# A helical minibinder against a RelE/ParE family toxin

The target was a RelE/ParE family toxin from a type II toxin-antitoxin system of an unclassified Endozoicomonas, and the sequence used may represent only one domain of the protein.

Target sequence: MQVIWEIRAEQDLVEYQDYIHQFNPEASIQVVDRIFARLDTLVDQPLTGKPGRIHGTREFAIPDLPWTLIYRMQEVNLIVVVLHHRRKKPFTE

The starting design was a minibinder of 89 residues.

Starting sequence: QEEEEEEEGAAATASRRRRMRKRWLKRFKRILREARETGDIPTMRLVAKIAKQLLEVVRREEEEEGDEDEEELIEELEEYLELLEEDLQ

Backbone model:
């Protein structure tokens, strides 16, 4: 089973990685490593995610990170459609 | 006594960081190889960008603490990225 990134999900990852890289280059690499490690696990058990809000998709919240993988299955491929950031409200005063 | 504890802590931290860098080098090289074998251009672009940033981080730390295994992994990834640049054109 193979992972394929649609353009939207690719852009999501690049944007998140670029943002983190500005403050901590090593952390940006660690985050990407964790995402791909979770994808390896998800490929083995693709039903681990829950049925998604978008029809035909599933959602997998990545442990310890503020992102959810939104994906679908197509033949023998796992298609990452969106990498959604659970936006937290900014710290206030 | 504090100096010995600090040296031991720094050595252990450096060793953990080297193992982590080697794990990153191996993972991203594997992903790039698999994407190239299947013709997955979007994944190749995505991971090649991140692998280049990894090499920047690793070269900075290698100047302080490198070993032969890590240097070999770095060279392998660099050669693979050059090969991919032709495919990504």
């Amino acid at each position: 089973m193979q992972v394929i990134w649609e353009i939207r999900a690719e852009q999501d990852l690049v944007e998140y990685q670029d943002y983190i890289h500005q403050f901590n280059p090593e952390a940006s690499i660690q985050v990407v490593d964790r995402i791909f490690a979770r994808l390896d696990t998800l490929v083995d058990q693709p039903l681990t995610g829950k049925p998604g809000r978008i029809h035909g998709t599933r959602e997998f919240a990545i442990p310890d990170l503020p992102w959810t993988l939104i994906y679908r299955m197509q033949e023998v491929n796992l298609i990452v459609v969106v990498l959604h950031h659970r936006r937290k409200k900014p710290f206030t005063e | 006594q504090e100096e010995e504890e600090e040296e031991e802590g720094a050595a252990a931290t450096a060793s953990r960081r080297r193992r982590m860098r080697k794990r990153w080098l191996k993972r991203f090289k594997r992903i790039l190889r698999e994407a190239r074998e299947t013709g997955d251009i979007p994944t190749m672009r995505l991971v090649a960008k991140i692998a280049k940033q990894l090499l920047e981080v690793v070269r900075r730390e290698e100047e302080e603490e490198g070993d032969e295994d890590e240097e070999e992994l770095i060279e392998e990834l660099e050669e693979y990225l050059e090969l991919l640049e032709e495919d990504l054109q």

All structures described here were computed, and every change in binding is a model's prediction for the interface, not a measurement.

The site lay on two target helices and the strand at the start of the chain. It combined hydrophobic residues (W5, L13, I29, V32 and F36) with acidic ones (E10, D18, E26, D33 and D40). The first helix of the binder ran along the target from E26 to D40, while the second reached from target W5 past Q17 to P25. Each step was made on, and compared with, the best design so far, called the reference.

## The binder's helices and adjoining loop

Step 1 combined L46N, K49R and I50V in the second helix, and predicted binding dropped sharply. In the reference, binder L46 rested against target W5 and L13, and binder I50 against target V32. Binder K49 made a hydrogen bond to target Q17 and a salt bridge to D18. The variant could not be placed on the target with confidence. A polar asparagine and a shorter valine may have weakened the hydrophobic contact, but the three changes could not be judged separately, and all were discarded.

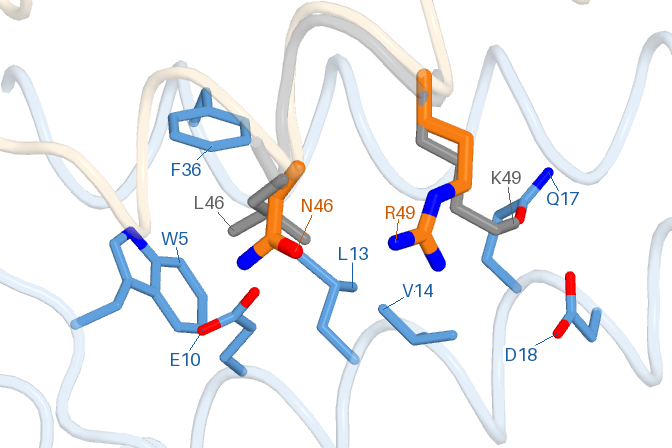
L46N and K49R near target W5, L13, Q17 and D18, with the variant laid onto the earlier pose, old side chains in gray, new ones in orange and target residues in blue. In every panel, a dashed line is a polar contact in that particular model; the text counts only contacts that most of the models share.

Step 2 introduced M20Q, R30Q and L54Y, and the modelled binding strength seemed far lower than for the reference. Binder M20 had only grazed target Q30, whereas binder R30 had paired with target D40 and binder L54 had leaned on target I29. Again no reliable complex emerged. The loss of a positive charge and the added bulk of tyrosine were both plausible causes, and the starting design remained the reference.

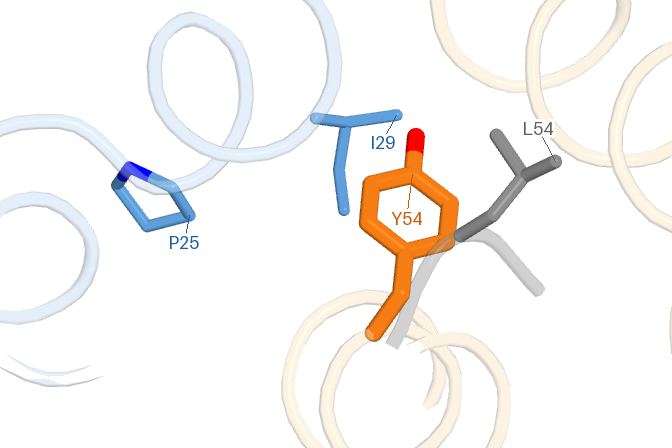
L54Y beside target P25 and I29.

In step 3, E61D, in the loop after the second helix, helped predicted binding. The binder's glutamate had sat near target E26, an unfavorable meeting of negative charges. The shorter aspartate might have eased the repulsion, but it too lay close to E26, and binder R17 lost its salt bridge to that residue. The contacts therefore did not explain the gain. The E61D variant became the reference.

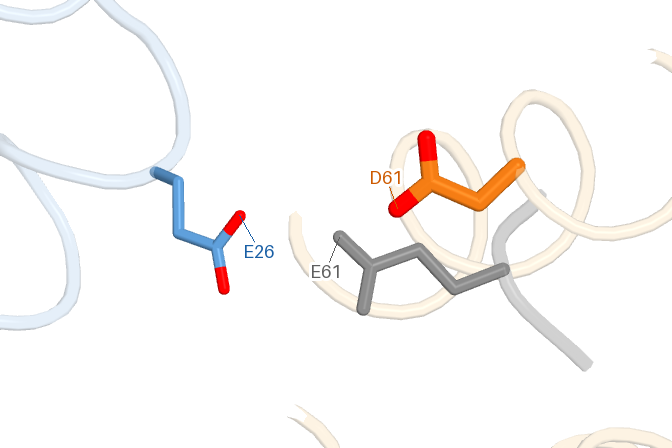
E61D and target E26.

Step 4, the T38F substitution at the end of the first helix, reduced the computed affinity. Binder T38 had made only marginal contact with target Q2, and phenylalanine packed against it. Binder F28, L46 and V47 also gained contacts, with target V32, W5 and F36 respectively. This extra packing did not account for a loss, although an aromatic ring may have been a poor partner for a polar glutamine. Threonine was kept.

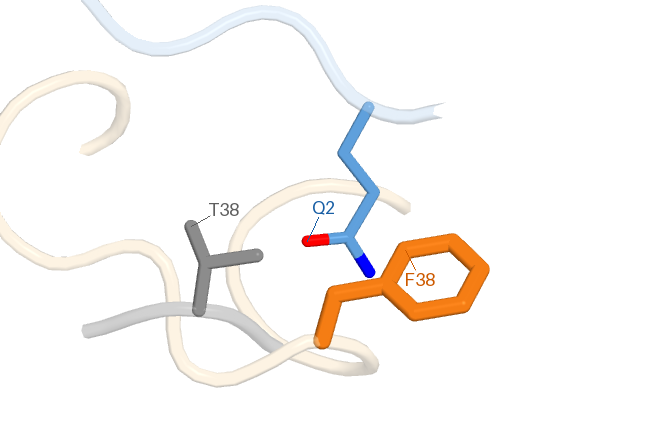
T38F next to target Q2.

## The hydrophobic center and its acidic border

Carrying W24Q in step 5, the binder was predicted to be weaker than the reference. The broad ring of binder W24, in the first helix, had covered target E26, I29, Q30 and D33, whereas glutamine reached only D33. Binder R17 recovered its salt bridge to target E26 and nearby packing increased, but this apparently did not replace a large, flat side chain lying across the target helix. The change was not retained.

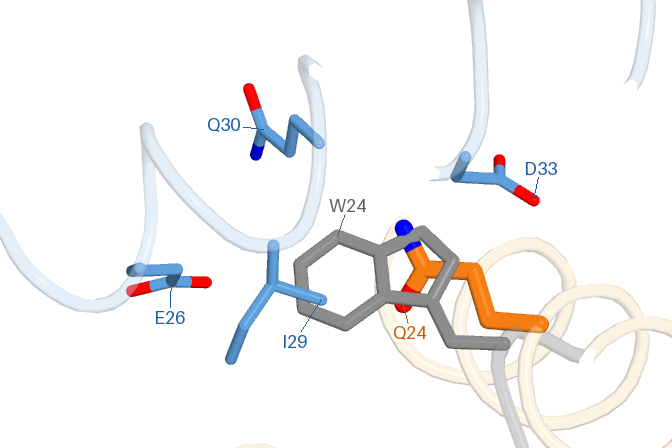
W24Q against target E26, I29, Q30 and D33.

Under L46K in step 6, the modelled affinity moved steeply downward. Binder L46 had nestled against target L13, and with lysine in its place the model found no dependable arrangement of the two chains. Burying a charged group against a hydrocarbon side chain is costly, which was the likely reason. Unlike step 1, this step showed that replacing L46 alone could disrupt the predicted complex, and leucine stayed.

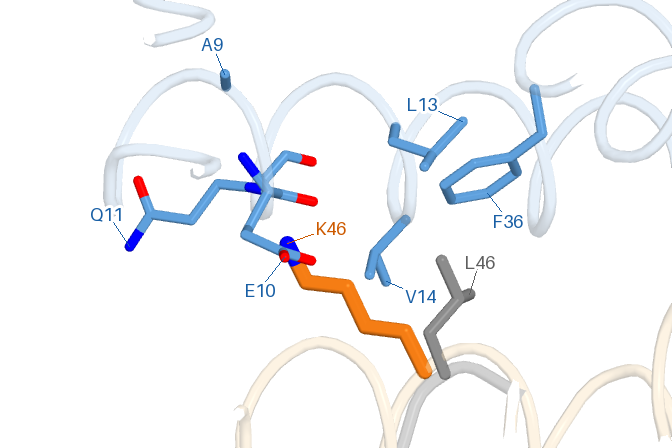
L46K near target E10, L13, V14 and F36, with the variant laid onto the earlier pose.

Given R21N in step 7, predicted binding fell a long way. In the reference, binder R21 extended from the first helix to form a salt bridge with target E26. Asparagine, shorter and neutral, held no consistent contact with the target. Binder F28 also lost target I29 and D33, and binder I50 lost I29, although F28 and L46 found other partners. The arginine may thus have helped to position the neighboring hydrophobic residues, and it was kept.

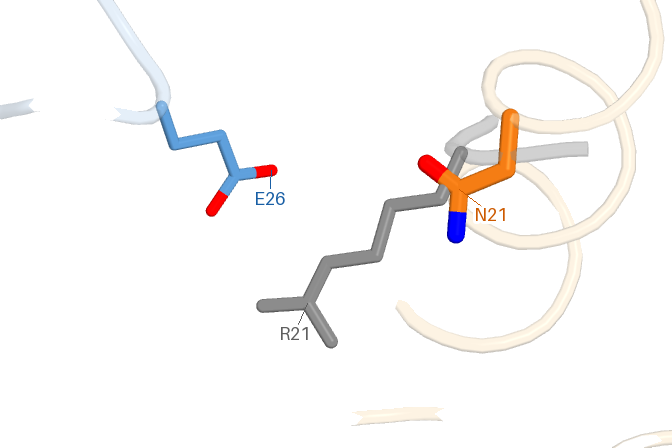
R21N and target E26.

Step 8 paired T38H with I50Q, and the computed binding strength appeared much lower than that of the reference. Histidine at binder position 38 made no lasting contact, where threonine had brushed target Q2. Binder I50 had packed among target Q17, I29 and V32. Glutamine kept Q17 and V32 and donated or accepted a hydrogen bond at Q17, but it lost I29. A polar amide in this largely hydrophobic setting was the likelier cause, though neither change was tested alone. Both were dropped.

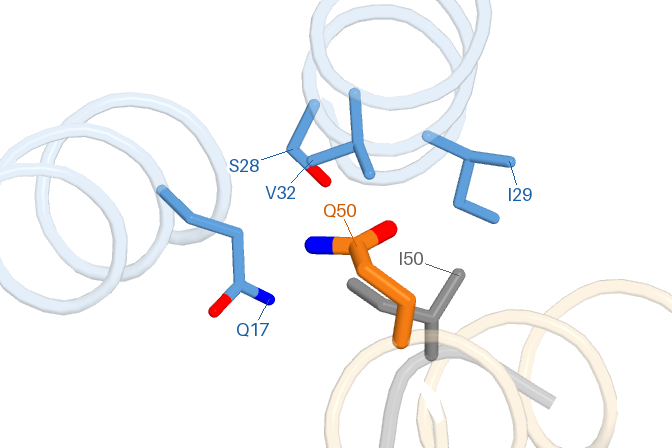
I50Q among target Q17, S28, I29 and V32.

In step 9, R27N hindered binding in the prediction. Binder R27, in the first helix, had served a double purpose: its long side chain lay against target D33 and A37, and its charged tip formed salt bridges with target D33 and D40. Asparagine offered only a hydrogen bond to D33. This acidic stretch seemed to call for both length and positive charge, and the reference was unchanged.

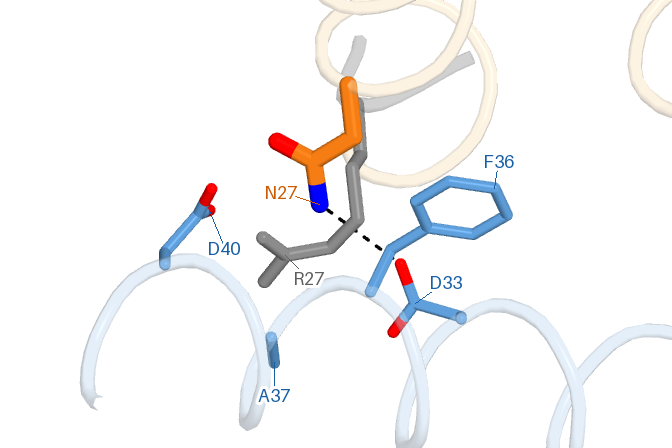
R27N facing target D33, F36, A37 and D40.

The L54D substitution of step 10 greatly reduced the expected affinity. Binder L54 had packed on target I29. Aspartate still touched I29 and formed hydrogen bonds to target Q17 and S28, but the binder shifted on the target. Binder W24 came away from target E26 and Q30, and binder F28 from I29. The new hydrogen bonds were probably a poor exchange for putting a charge beside a hydrophobic residue and disturbing the aromatic contacts. Leucine was retained.

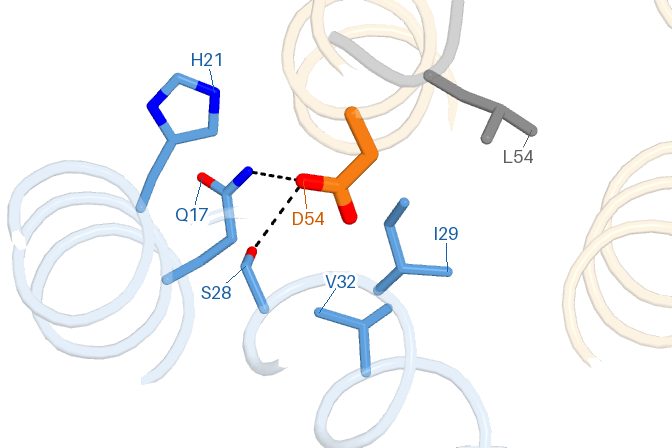
L54D among target Q17, H21, S28, I29 and V32.

Carrying R27H, L46Y and K49Y in step 11, the binder was probably far weaker than the reference, according to the model. These changes replaced the binder arginine that bridged target D33 and D40, the leucine on target L13, and the lysine that engaged target Q17 and D18. No trustworthy binding geometry was found. The result agreed with the earlier sensitivity of binder positions 27 and 46 but could not be assigned to any one change, and none was kept.

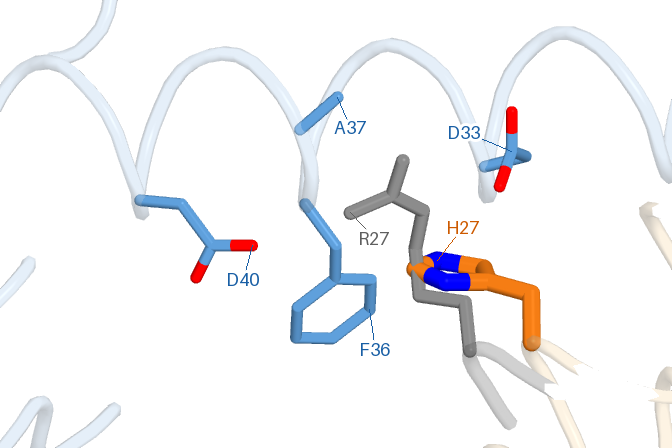
R27H near target D33, F36, A37 and D40, with the variant laid onto the earlier pose.

Under M20R and W24Y in step 12, the predicted affinity moved upward. Binder M20 had only skimmed target E26 and Q30, whereas arginine formed a salt bridge with E26. Tyrosine at binder position 24 gave up E26 but preserved the tryptophan's packing on target I29, Q30 and D33. Elsewhere, binder R45 paired with target E10 and binder V47 met target F36. Adding a complementary charge while keeping an aromatic ring was a reasonable explanation, although the share of each was unknown. Both changes joined E61D in the new reference.

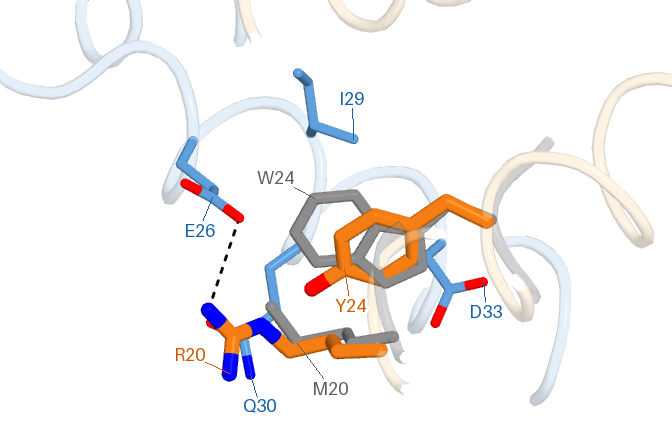
W24Y and M20R against target E26, I29, Q30 and D33.

## The turn between the binder's helices

With P42N in step 13, modelled binding stayed about level. Binder P42, at the start of the second helix, had lain only loosely against target W5 and E10, and asparagine kept a faint contact with E10. Binder I50 lost its contact with target I29 without evident cost. The proline seemed to contribute little in this design, but with no gain from replacing it, the reference stood.

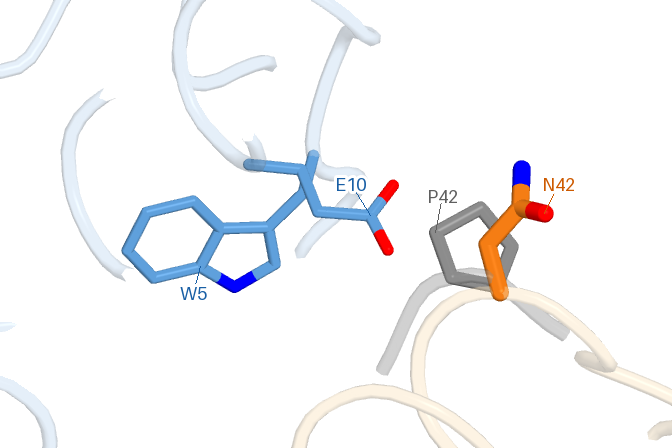
P42N beside target W5 and E10.

In step 14, the computed binding strength of the D40N variant appeared higher than that of the reference. The binder's D40, in the loop between the helices, had scarcely reached target V3. Asparagine packed on target Q2 and made hydrogen bonds to Q2 and the backbone of V3. Binder T38 also gained a hydrogen bond to Q2, and binder T43 one to the V3 backbone. An amide can donate hydrogen bonds as well as accept them, which probably suited the target's strand better than a carboxylate did. D40N was carried forward.

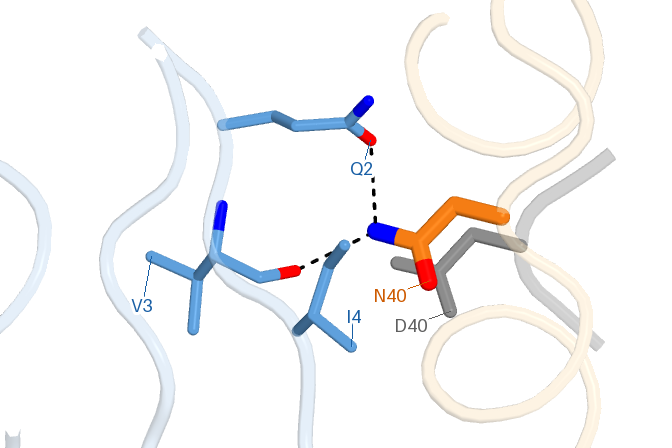
Binder D40N alongside target Q2, V3 and I4.

In step 15, R45M hindered predicted binding. Binder R45, early in the second helix, had formed a salt bridge with target E10. Methionine, long but uncharged, found no stable partner. Binder N40 also lost its hydrogen bond to target Q2, while binder V57 gained contact with target P25. Charge, more than length, appeared to be what mattered here, and arginine stayed.

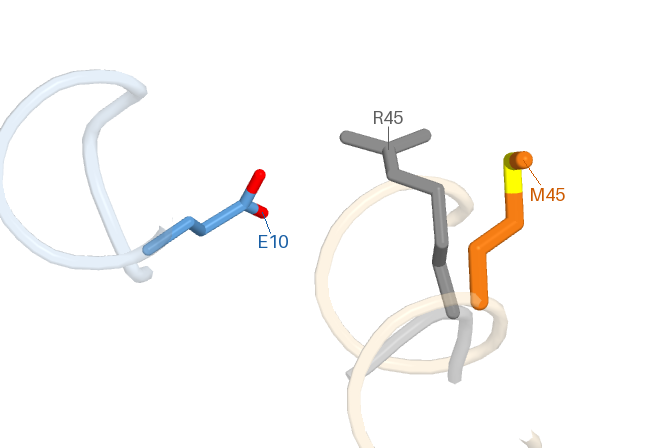
R45M and target E10.

## The helical faces and the outer rim

The Y24V substitution of step 16 lowered the modelled affinity. Binder Y24 had spanned target I29, Q30 and D33, but valine touched only D33. Binder R20 moved against target Q30 and D33, while binder F28 lost I29 and D33. Since valine and glutamine had each fallen short at this position, hydrophobicity alone was apparently insufficient, and the reach of an aromatic ring seemed to be needed. Tyrosine was kept.

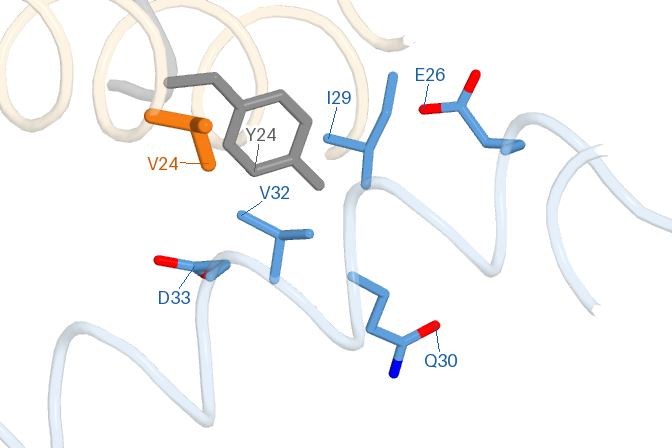
Y24V against target E26, I29, Q30, V32 and D33.

Carrying Q53A in step 17, the binder was predicted to bind much like the reference. Binder Q53, in the second helix, had made a hydrogen bond to target Q17 and rested on H21. Alanine gave these up and touched target I29 instead. Binder F28 traded target I29 and V32 for F36, and binder R23 lost its salt bridge to target D33. The gains and losses may have balanced, suggesting that the glutamine's polar contacts were dispensable. The change was not adopted.

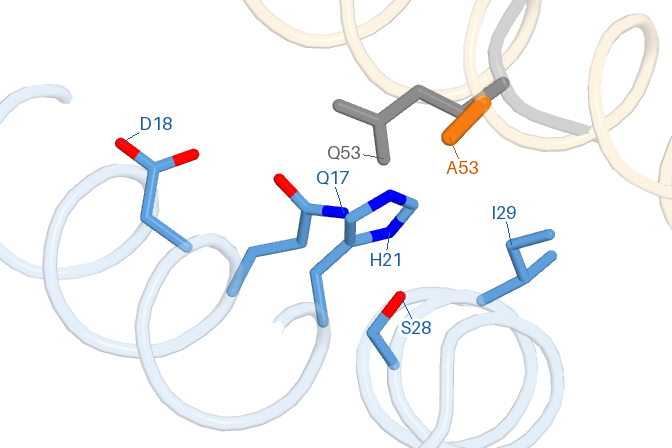
Q53A near target Q17, D18, H21, S28 and I29.

Under K29R, T43G and K49H in step 18, the computed affinity rose. Binder position 29 had no persistent contact with either side chain. Glycine at position 43 lost the threonine's hydrogen bond to the backbone of target V3 and lay lightly against W5. Histidine at position 49 exchanged the lysine's bonds to target Q17 and D18 for packing on V14 and a hydrogen bond to D18. Binder T38 and N40 lost their hydrogen bonds to target Q2 but packed on I4, and binder F28 moved from target I29 to F36. A closer fit at this end of the site may have been responsible, though no single change could be credited. All three entered the reference.

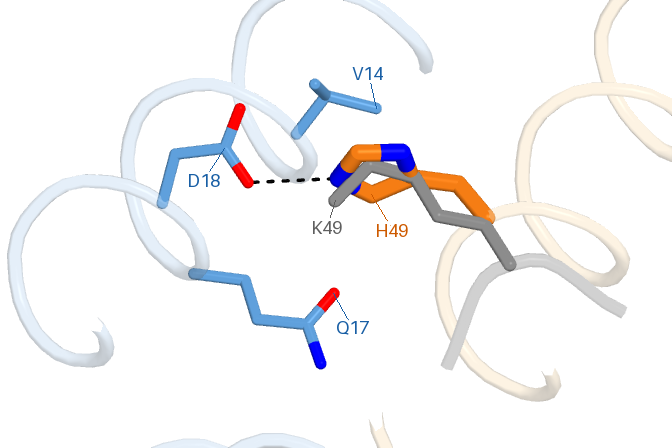
K49H beside target V14, Q17 and D18.

Given A11P in step 19, predicted binding dropped. Neither alanine nor proline at this position in the binder's first helix was in steady contact with the target. Proline lacks the backbone NH that a helix uses for hydrogen bonding, so it may have acted indirectly by distorting the helix. Consistent with a rearrangement, binder F28 lost target V32 and binder I50 lost target F36, while binder R27 and L46 gained F36. Alanine was retained.

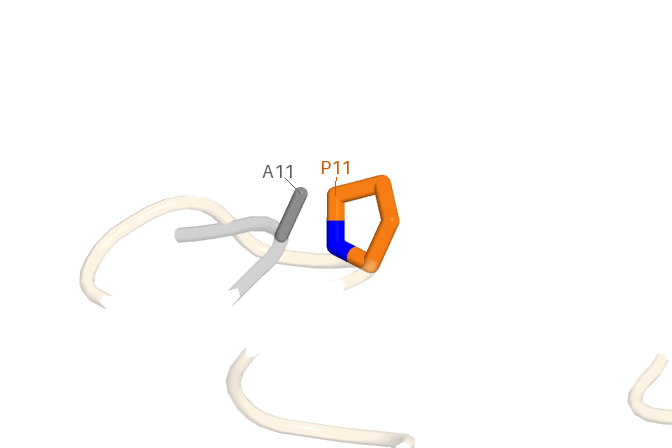
A11P, with the old binder laid onto the new pose and no target residue near enough to be drawn.

## What the target wants from a binder

The best design was the reference from step 18, which carried M20R, W24Y, K29R, D40N, T43G, K49H and E61D. Its interface was modelled with confidence, and its predicted binding was far better than that of the starting design.

Final sequence: QEEEEEEEGAAATASRRRRRRKRYLKRFRRILREARETGNIPGMRLVAHIAKQLLEVVRRDEEEEGDEDEEELIEELEEYLELLEEDLQ

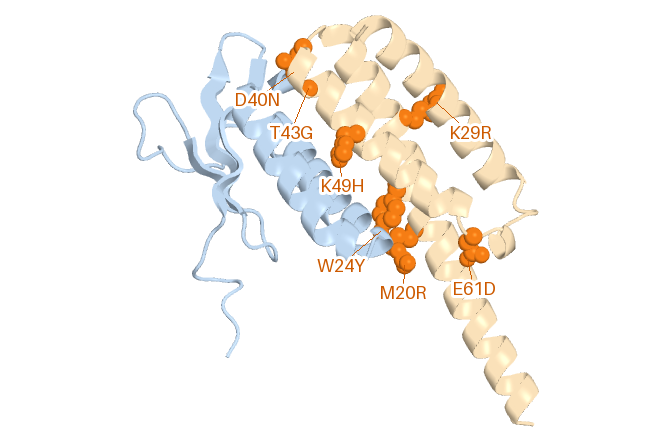
The whole final complex, with the target in pale blue, the binder in pale orange and the side chains that differ from the start as orange spheres.

The predictions favored a hydrophobic center, with binder L46 on target W5 and L13, I50 on V32 and F36, and L54 on I29. Binder F28, I31 and V47 completed the packing around target F36 but were never varied. Binder position 24 did best with an aromatic ring, tyrosine or tryptophan, lying across target I29, Q30 and D33.

Around this center, the predictions favored long, positively charged side chains facing the target's acids: binder R21 at E26, R27 at D33 and D40, and R45 at E10. Binder R20 and R30 fitted the same pattern, and H49 suited target V14 and D18, though these were tested only alongside other changes. A neutral amide was preferred at binder position 40, beside the target's strand, and aspartate was preferred to glutamate at position 61. Positions 42 and 53 tolerated the replacements tried.

The predictions argued against charges at binder positions 46 and 54 and, less directly, a polar residue at 50. They also disfavored a smaller side chain at 24, a ring at 38, neutral replacements for the arginines that paired with target acids, and proline within the first helix. New hydrogen bonds did not compensate when the hydrophobic packing was disturbed.